The target is a type II toxin-antitoxin system PemK/MazF family toxin from Saccharibacter.

Target sequence: MMSRSIPTPQAGRVVFFKGHRFIMLARTQTHAALCPIVTAPSVRHRADYALSWWDCFTLGAHDGDVVRCRPIMAPLHLLKAQNLSLSETLLHRLTQRARHEITRQDEETRYRGYQSSSLYG

Starting binder: SKEEAEEELEILKYFKAELKKIEKSKSLEAAAEIIRKILKNNKNLSKRVRNKLIWLLLAKRIMEDEEGFFEYLLSAAEELIEEAKEELEQ

This is the structural model for those sequences.
Amino acid sequence: MMSRSIPTPQAGRVVFFKGHRFIMLARTQTHAALCPIVTAPSVRHRADYALSWWDCFTLGAHDGDVVRCRPIMAPLHLLKAQNLSLSETLLHRLTQRARHEITRQDEETRYRGYQSSSLYG
Amino acid sequence: SKEEAEEELEILKYFKAELKKIEKSKSLEAAAEIIRKILKNNKNLSKRVRNKLIWLLLAKRIMEDEEGFFEYLLSAAEELIEEAKEELEQ
Repeated sequence: MMSRSIPTPQAGRVVFFKGHRFIMLARTQTHAALCPIVTAPSVRHRADYALSWWDCFTLGAHDGDVVRCRPIMAPLHLLKAQNLSLSETLLHRLTQRARHEITRQDEETRYRGYQSSSLYG
Repeated sequence: SKEEAEEELEILKYFKAELKKIEKSKSLEAAAEIIRKILKNNKNLSKRVRNKLIWLLLAKRIMEDEEGFFEYLLSAAEELIEEAKEELEQ
């Protein structure tokens, strides 16, 4: 059921954090995992999810905006939830993209660590 | 302090050991409970370690039943241990 007039920070909701808009993928009692909505980025990221024109319209985003599915962590008390939510389908797609990026970064960290150790002993 | 860093290393070794105890079941809820217990019982953890443990709880909610997530947790524990050892050697 939709919130009456005071949106809460929850998965699938647009939030403001430090003056920027994010999609919340998940939360605990104290923190949230956030993916930024990036305005027409000049520097692309492999985890960028291109928003369709319909998604942009429903989220109040502009054509060319992406969701950078590289989550950051933020304390809940610093978030301001907006009354804008993703469809279940879009949230699922963003979450899958984020899962892939989390896995890739973990693999890269392990490989980078191994190479550094072998070079210096 | 060096004493706090050594205590933190022991806590991280405990984290890895507890994960190894449930390695066959790979229960993500049991792993999350281990993390919550560590966070509750050790108020003097460094910001780096505390934030990583909180991140792992968030990552669990993102990954849900994704195959390989238990190995992700083990890798994170090993990484934290290695980082802690490096700090003590400097």

All structures here, and all verdicts on whether a change helps binding, hurts it or leaves it alone, are computed rather than measured.

## Mutant 1

Q: In the starting binder, Ile62 rests against target Ile102 and hydrogen-bonds through its backbone to target Arg99, while Ser75 grazes target Asp106 and Arg110. What comes of changing isoleucine 62 to arginine and serine 75 to arginine?

A: Computed binding goes down sharply, and no reliable bound arrangement emerges. Both changes bring positive charge near target arginines, so repulsion is a plausible cause.

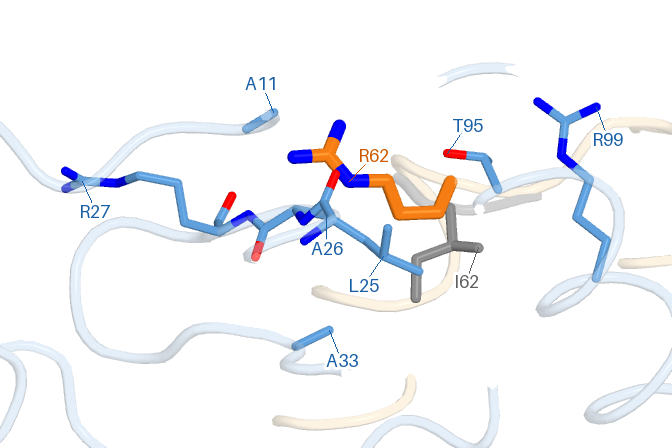
Isoleucine 62 to arginine, overlaid on the earlier pose near target Leu25, Thr95 and Arg99, with the old side chain gray, the new one orange and target residues blue. Only one of the repeated predictions is pictured each time, with dashes for its possible hydrogen bonds; the text follows the consensus of the predictions, so the two can differ.

## Mutant 2

Q: Binder Leu58 nestles among target Arg27, Thr28, His31, Ala32, Ala33 and Met73, a helical turn from where binder Ile62 meets target Arg99 and Ile102. What about leucine 58 to lysine with isoleucine 62 to leucine?

A: The mutant scores far below the starting design and cannot be placed with confidence. Burying a charged lysine in leucine's snug site is probably costly, though the other change may contribute.

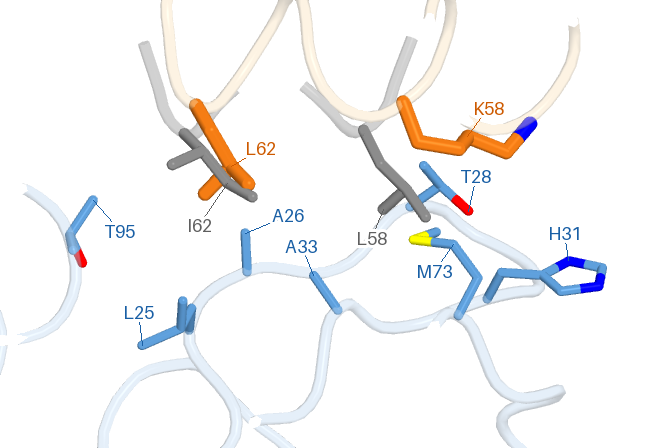
Leucine 58 to lysine and isoleucine 62 to leucine, near target Leu25, His31, Met73 and Thr95.

## Mutant 3

Q: Binder Leu58 fills the pocket by target His31 and Met73, and binder Glu66 forms a salt bridge with target Arg99. How do leucine 58 to phenylalanine and glutamate 66 to proline fare?

A: The modelled interface deteriorates severely, leaving the binder's position uncertain. The ring may be too bulky for the pocket, while proline removes a charge and could disturb the start of the fourth helix.

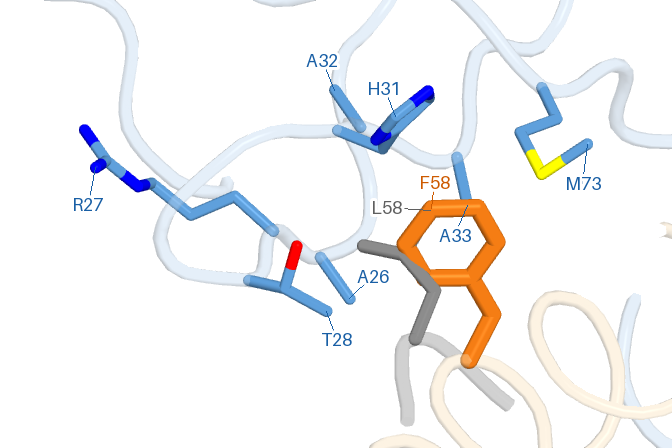
Leucine 58 to phenylalanine among target Arg27, Thr28, His31 and Met73.

## Mutant 4

Q: Binder Trp55 lies against target Pro71 and Ile102, and binder Glu66 pairs with target Arg99. What follows from tryptophan 55 to alanine and glutamate 66 to aspartate?

A: The pair comes out behind in the prediction. Ala55 only brushes target Met73 and Asp66 hardly reaches target Arg99, although binder Ile62 now leans on that arginine. Losing the broad ring, the salt bridge or both probably explains the decline.

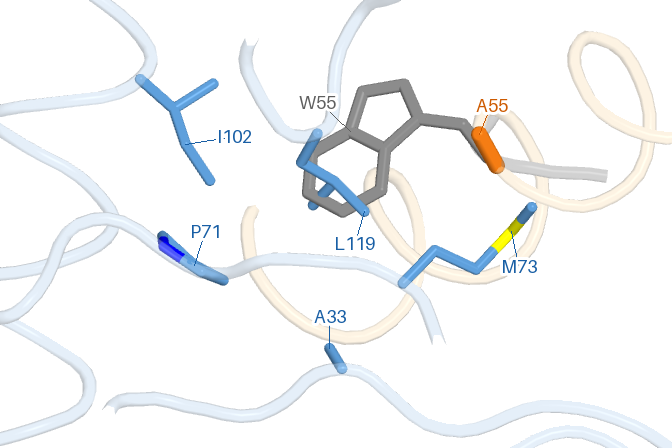
Tryptophan 55 to alanine beside target Pro71, Met73 and Ile102.

## Mutant 5

Q: On the binder's third helix, Asn51 contacts target Met73, and Arg61 hydrogen-bonds to the backbone of target Arg27. What do asparagine 51 to glutamine and arginine 61 to threonine do?

A: Computed binding goes down. Gln51 scarcely meets target Met73, and Thr61 sits against target Ala26 without the old hydrogen bond. Either loss could be responsible.

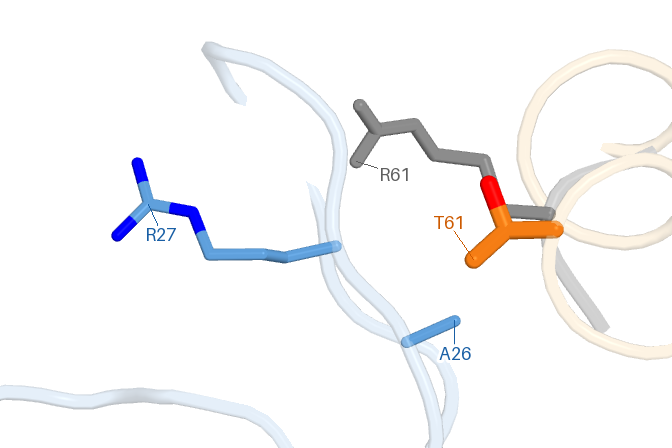
Arginine 61 to threonine next to target Ala26 and Arg27.

## Mutant 6

Q: Neither Ser27, in a binder loop, nor Gly68, on the fourth helix, touches the target consistently. What happens with serine 27 to aspartate and glycine 68 to glutamate?

A: The modelled interface improves, and this mutant becomes the current lead. Asp27 makes no lasting contact, but Glu68 lies along target Arg99, forms a salt bridge with it and hydrogen-bonds to target Thr103. That arginine gives up its bonds to binder Glu66 and the Ile62 backbone, while gaining packing with Ile62. Glu68 looks like the main contributor, though it is not tested alone.

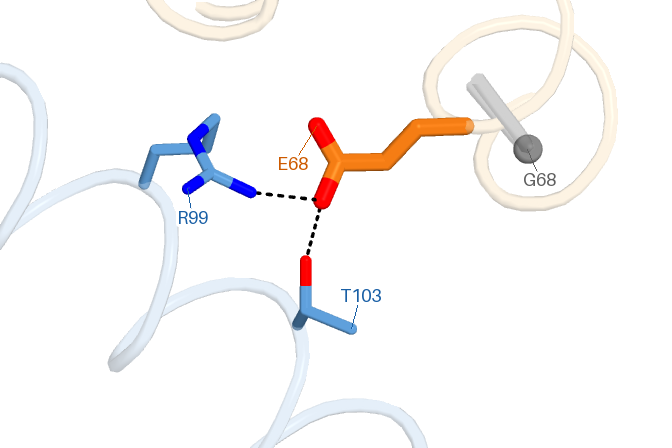
Glycine 68 to glutamate beside target Arg99 and Thr103.

## Mutant 7

Q: Farther along the binder's fourth helix, Ala76 has no regular partner and Glu79 just reaches target Thr109. What is the effect of alanine 76 to serine and glutamate 79 to histidine?

A: The mutant scores above the current lead, and both changes are kept. His79 settles against target Thr109 and Arg110, Ser76 stays uninvolved, and binder Trp55 picks up target Ala33. The histidine ring may help by extending the contact surface along the target helix.

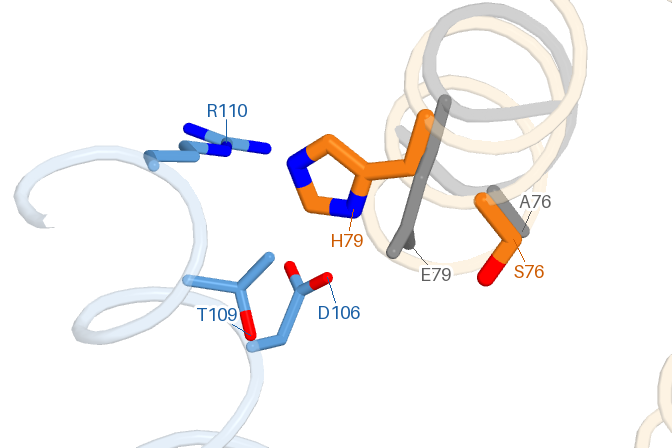
Glutamate 79 to histidine and alanine 76 to serine, near target Asp106, Thr109 and Arg110.

## Mutant 8

Q: Binder Glu68 holds the salt bridge to target Arg99, and binder Glu71 skims target Arg110. Where do glutamate 68 to arginine and glutamate 71 to alanine leave the design?

A: About level in the prediction, so the current lead stays. Arg68 only grazes target Thr103, and Ala71 has no steady partner. Binder Glu64 now pairs with target Arg99, which may offset the charge reversal.

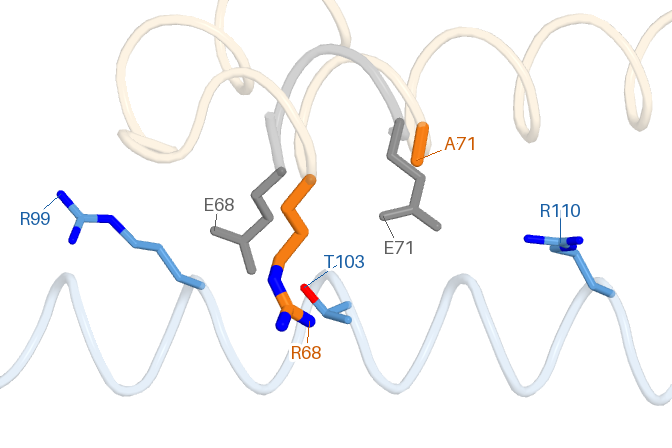
Glutamate 68 to arginine and glutamate 71 to alanine, near target Arg99, Thr103 and Arg110.

## Mutant 9

Q: Binder Trp55 spans target Ala33, Pro71, Met73 and Ile102, while binder Tyr72 covers target Ile102 and Asp106. What about tryptophan 55 to leucine with tyrosine 72 to tryptophan?

A: Computed binding goes down steeply, with no dependable model of the complex. Leucine may be too small to cover that nonpolar patch, and a larger ring at 72 may crowd the target helix.

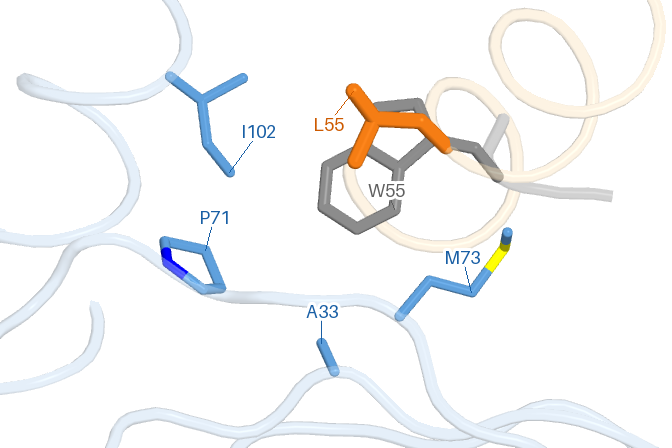
Tryptophan 55 to leucine among target Ala33, Pro71, Met73 and Ile102.

## Mutant 10

Q: With binder Leu58 in the pocket by target His31 and binder Glu68 paired to target Arg99, how do leucine 58 to tyrosine and glutamate 68 to aspartate compare?

A: They come out far behind in the prediction, and the binder finds no convincing placement. Since mutant 8 tolerates losing Glu68, suspicion falls mainly on the large ring at 58.

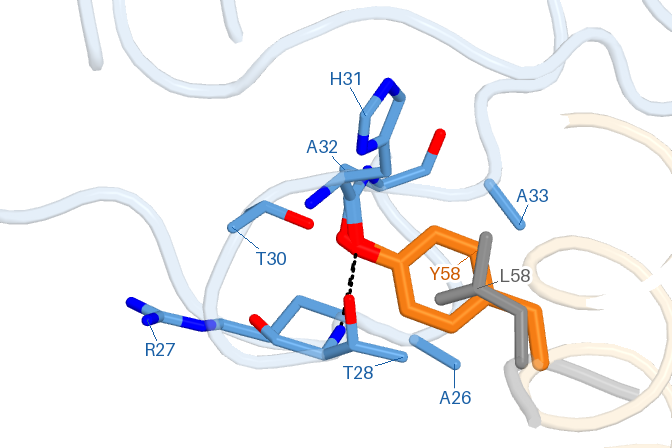
Leucine 58 to tyrosine among target Arg27, Thr28, His31 and Ala33.

## Mutant 11

Q: Binder Leu58 meets target His31, Met73 and their neighbours, and binder Ile62 presses on target Arg99 and Ile102. What results from leucine 58 to methionine and isoleucine 62 to valine?

A: The mutant scores far below the current lead, and its bound position is unresolved. Both replacements are hydrophobic, which suggests that exact shape matters at one or both sites.

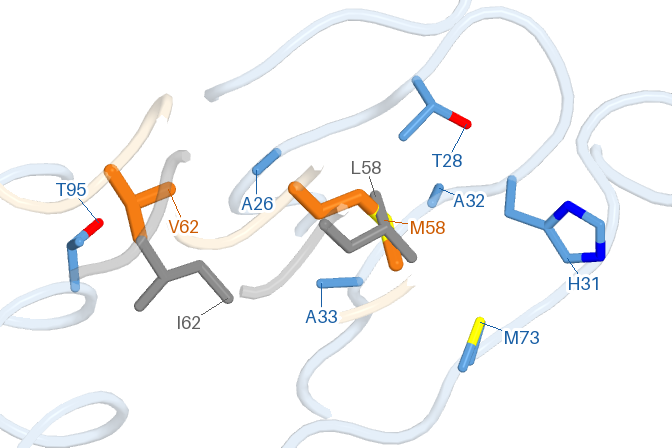
Leucine 58 to methionine and isoleucine 62 to valine, near target Ala26, His31, Met73 and Thr95.

## Mutant 12

Q: In the current lead, Leu57 lightly touches target Thr28, and Ser75 hydrogen-bonds to target Asp106 and Arg110. What do leucine 57 to methionine and serine 75 to threonine bring?

A: The modelled interface deteriorates. Met57 is as peripheral as the leucine, while Thr75 rests on target Asp106 without either hydrogen bond. Threonine's extra methyl group may keep its hydroxyl from lining up with those partners.

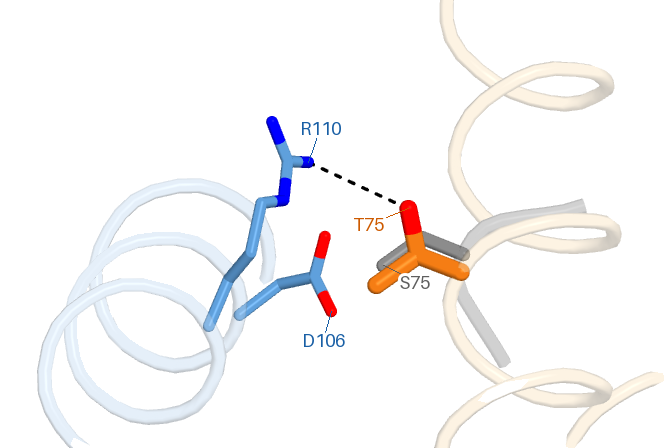
Serine 75 to threonine beside target Asp106 and Arg110.

## Mutant 13

Q: Binder Glu68 pairs with target Arg99, and binder Tyr72 lies over target Ile102 and Asp106. How does the design respond to glutamate 68 to serine and tyrosine 72 to arginine?

A: Computed binding goes down. Ser68 loses touch with the target, Arg72 contacts target Thr103 instead of the tyrosine's partners, and binder Ser75 drops its bond to target Asp106. Losing the ring and salt bridge together probably loosens the fourth helix's hold.

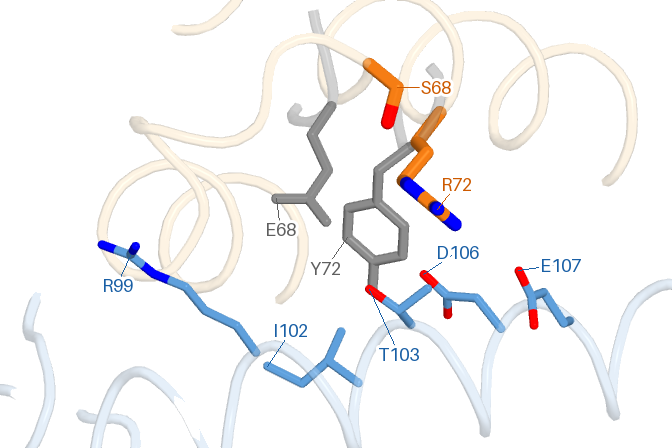
Tyrosine 72 to arginine and glutamate 68 to serine, near target Arg99, Ile102, Thr103 and Asp106.

## Mutant 14

Q: Glu8, on the binder's first helix, has no steady target contact, whereas Arg61 leans on target Arg27 and bonds to its backbone. What about glutamate 8 to aspartate with arginine 61 to glycine?

A: Computed binding is essentially unchanged, and neither change is kept. Gly61 barely reaches target Ala26, and binder Met63 leaves target Arg99, but binder Ile62 gains target Leu25 and Ala98. That added packing may make up for the lost hydrogen bond.

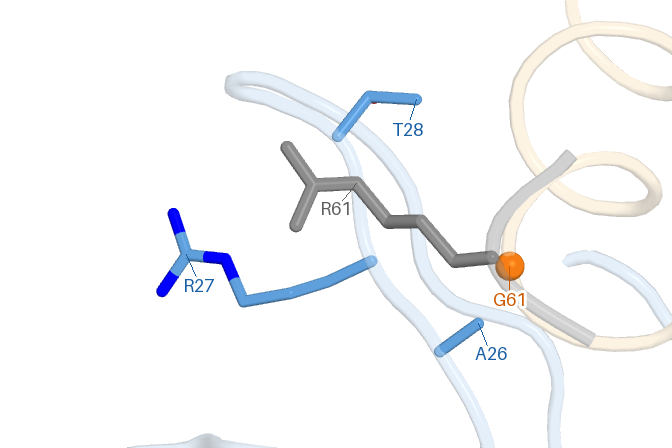
Arginine 61 to glycine next to target Ala26, Arg27 and Thr28.

## Mutant 15

Q: Binder Trp55 and Leu58 together cover the target surface around His31, Ala33, Pro71 and Met73. What follows from tryptophan 55 to glutamine and leucine 58 to proline?

A: The modelled interface deteriorates drastically, and no trustworthy complex remains. Both hydrophobic side chains are gone, and proline probably distorts the third helix as well.

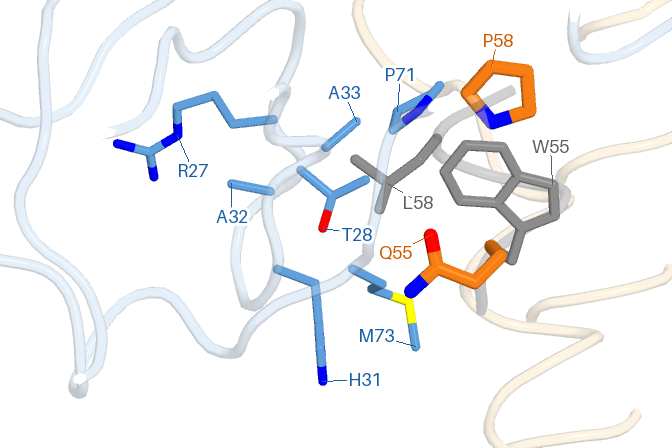
Leucine 58 to proline and tryptophan 55 to glutamine, overlaid on the earlier pose near target His31, Pro71 and Met73.

## Mutant 16

Q: Binder Arg61 bonds to the backbone of target Arg27, and binder Glu68 pairs with target Arg99. How do arginine 61 to glycine and glutamate 68 to glycine fare?

A: This mutant comes out behind in the prediction. Gly61 skims target Ala26, Gly68 has no lasting contact, and binder Asp65 takes up a salt bridge with target Arg99. Comparison with mutant 14 points to position 68, where glycine gives up contacts and may also make the helix less stable.

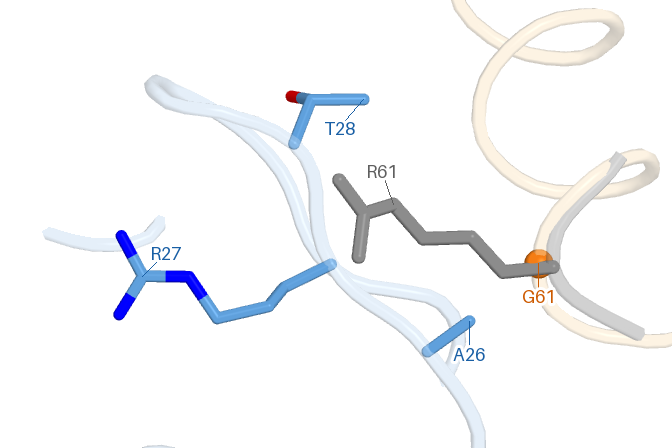
Arginine 61 to glycine, shown with target Ala26, Arg27 and Thr28.

## Mutant 17

Q: Leu28, on the binder's second helix, makes no regular target contact, while Arg61 engages target Arg27. What happens with leucine 28 to lysine and arginine 61 to glycine?

A: Computed binding goes up, and both changes enter the current lead. Lys28 stays off the target, and Gly61 brushes target Ala26 and Thr95. Binder Ile62 adds target Ala98, and binder Met63 shifts from target Arg99 to Ile102. This repacking may help, but Gly61 brings no gain in mutant 14, and the contacts do not explain what Lys28 adds.

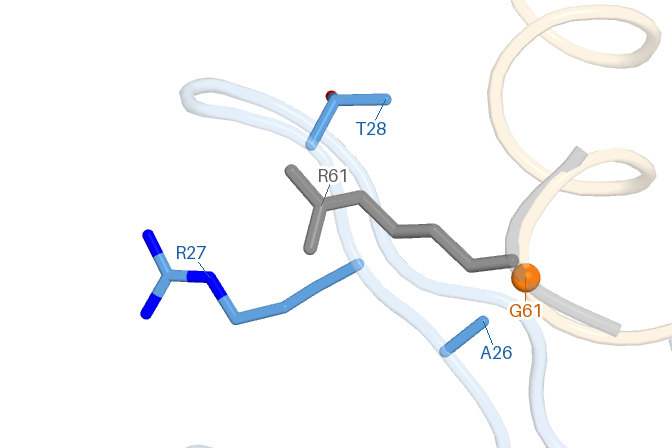
Arginine 61 to glycine beside target Ala26, Arg27 and Thr28.

## Mutant 18

Q: Binder Leu58 occupies the pocket by target His31, and binder Ile62 now contacts target Ala98, Arg99 and Ile102. What comes of leucine 58 to tyrosine and isoleucine 62 to serine?

A: The mutant scores far below the current lead, without a credible bound arrangement. Tyrosine may overfill one site while small, polar serine leaves the other uncovered.

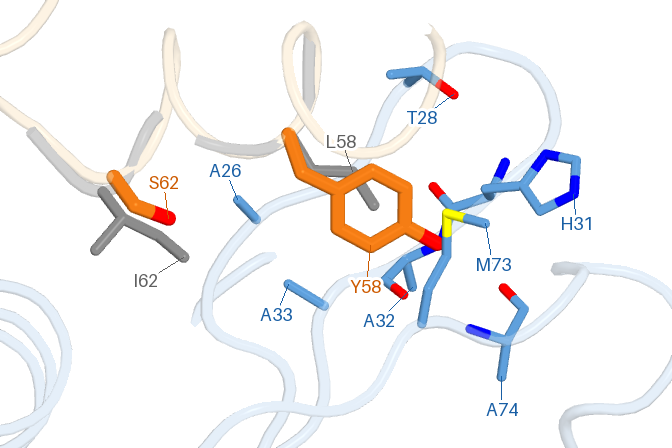
Leucine 58 to tyrosine and isoleucine 62 to serine, overlaid on the earlier pose near target Ala26, His31 and Met73.

## Mutant 19

Q: Binder Leu58 sits against target His31, Ala33 and Met73, and Met63, in the following binder loop, touches target Ile102. What is the effect of leucine 58 to isoleucine and methionine 63 to glutamate?

A: The pair comes out far behind in the prediction, and the binder cannot be reliably positioned. Isoleucine branches closer to the backbone and may fit the pocket poorly, while glutamate brings a charge to a nonpolar contact.

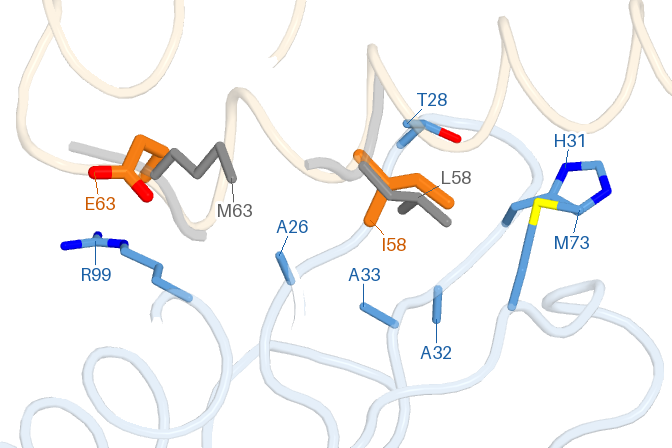
Leucine 58 to isoleucine and methionine 63 to glutamate, near target His31, Met73 and Arg99.

## The final design

Mutant 17 is the best overall, far ahead of the start in the prediction. It carries serine 27 to aspartate, leucine 28 to lysine, arginine 61 to glycine, glycine 68 to glutamate, alanine 76 to serine and glutamate 79 to histidine.

Final binder: SKEEAEEELEILKYFKAELKKIEKSKDKEAAAEIIRKILKNNKNLSKRVRNKLIWLLLAKGIMEDEEEFFEYLLSSAEHLIEEAKEELEQ

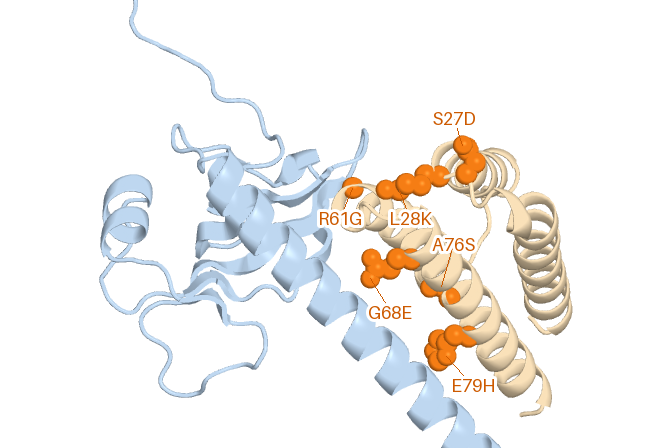
The whole final complex, with the target pale blue, the binder pale orange and side chains that differ from the start as orange spheres.

## What this target wants

The predictions favor a closely fitted hydrophobic face on the binder's third helix: Leu58 in the pocket by target His31, Ala33 and Met73, Trp55 reaching from target Pro71 to Ile102, and Ile62 against target Ala98, Arg99 and Ile102. Binder Asn51, Ile54 and Met63 pack around them. Every mutant that alters Leu58 or Ile62 falls far behind, even with similar side chains, although each carries two changes. Position 61 can do without a side chain.

On the fourth helix, they favor Glu68 facing target Arg99 and Thr103, the ring of Tyr72 over target Ile102 and Asp106, a small hydroxyl-bearing Ser75 for target Asp106 and Arg110, and His79 against target Thr109. An acidic partner appears to suit target Arg99, though it need not always come from position 68.

They argue against charge, aromatic rings, proline or altered branching at binder position 58, shrinking Trp55, enlarging Ser75, and placing arginines at 62 and 75, close to the target's own.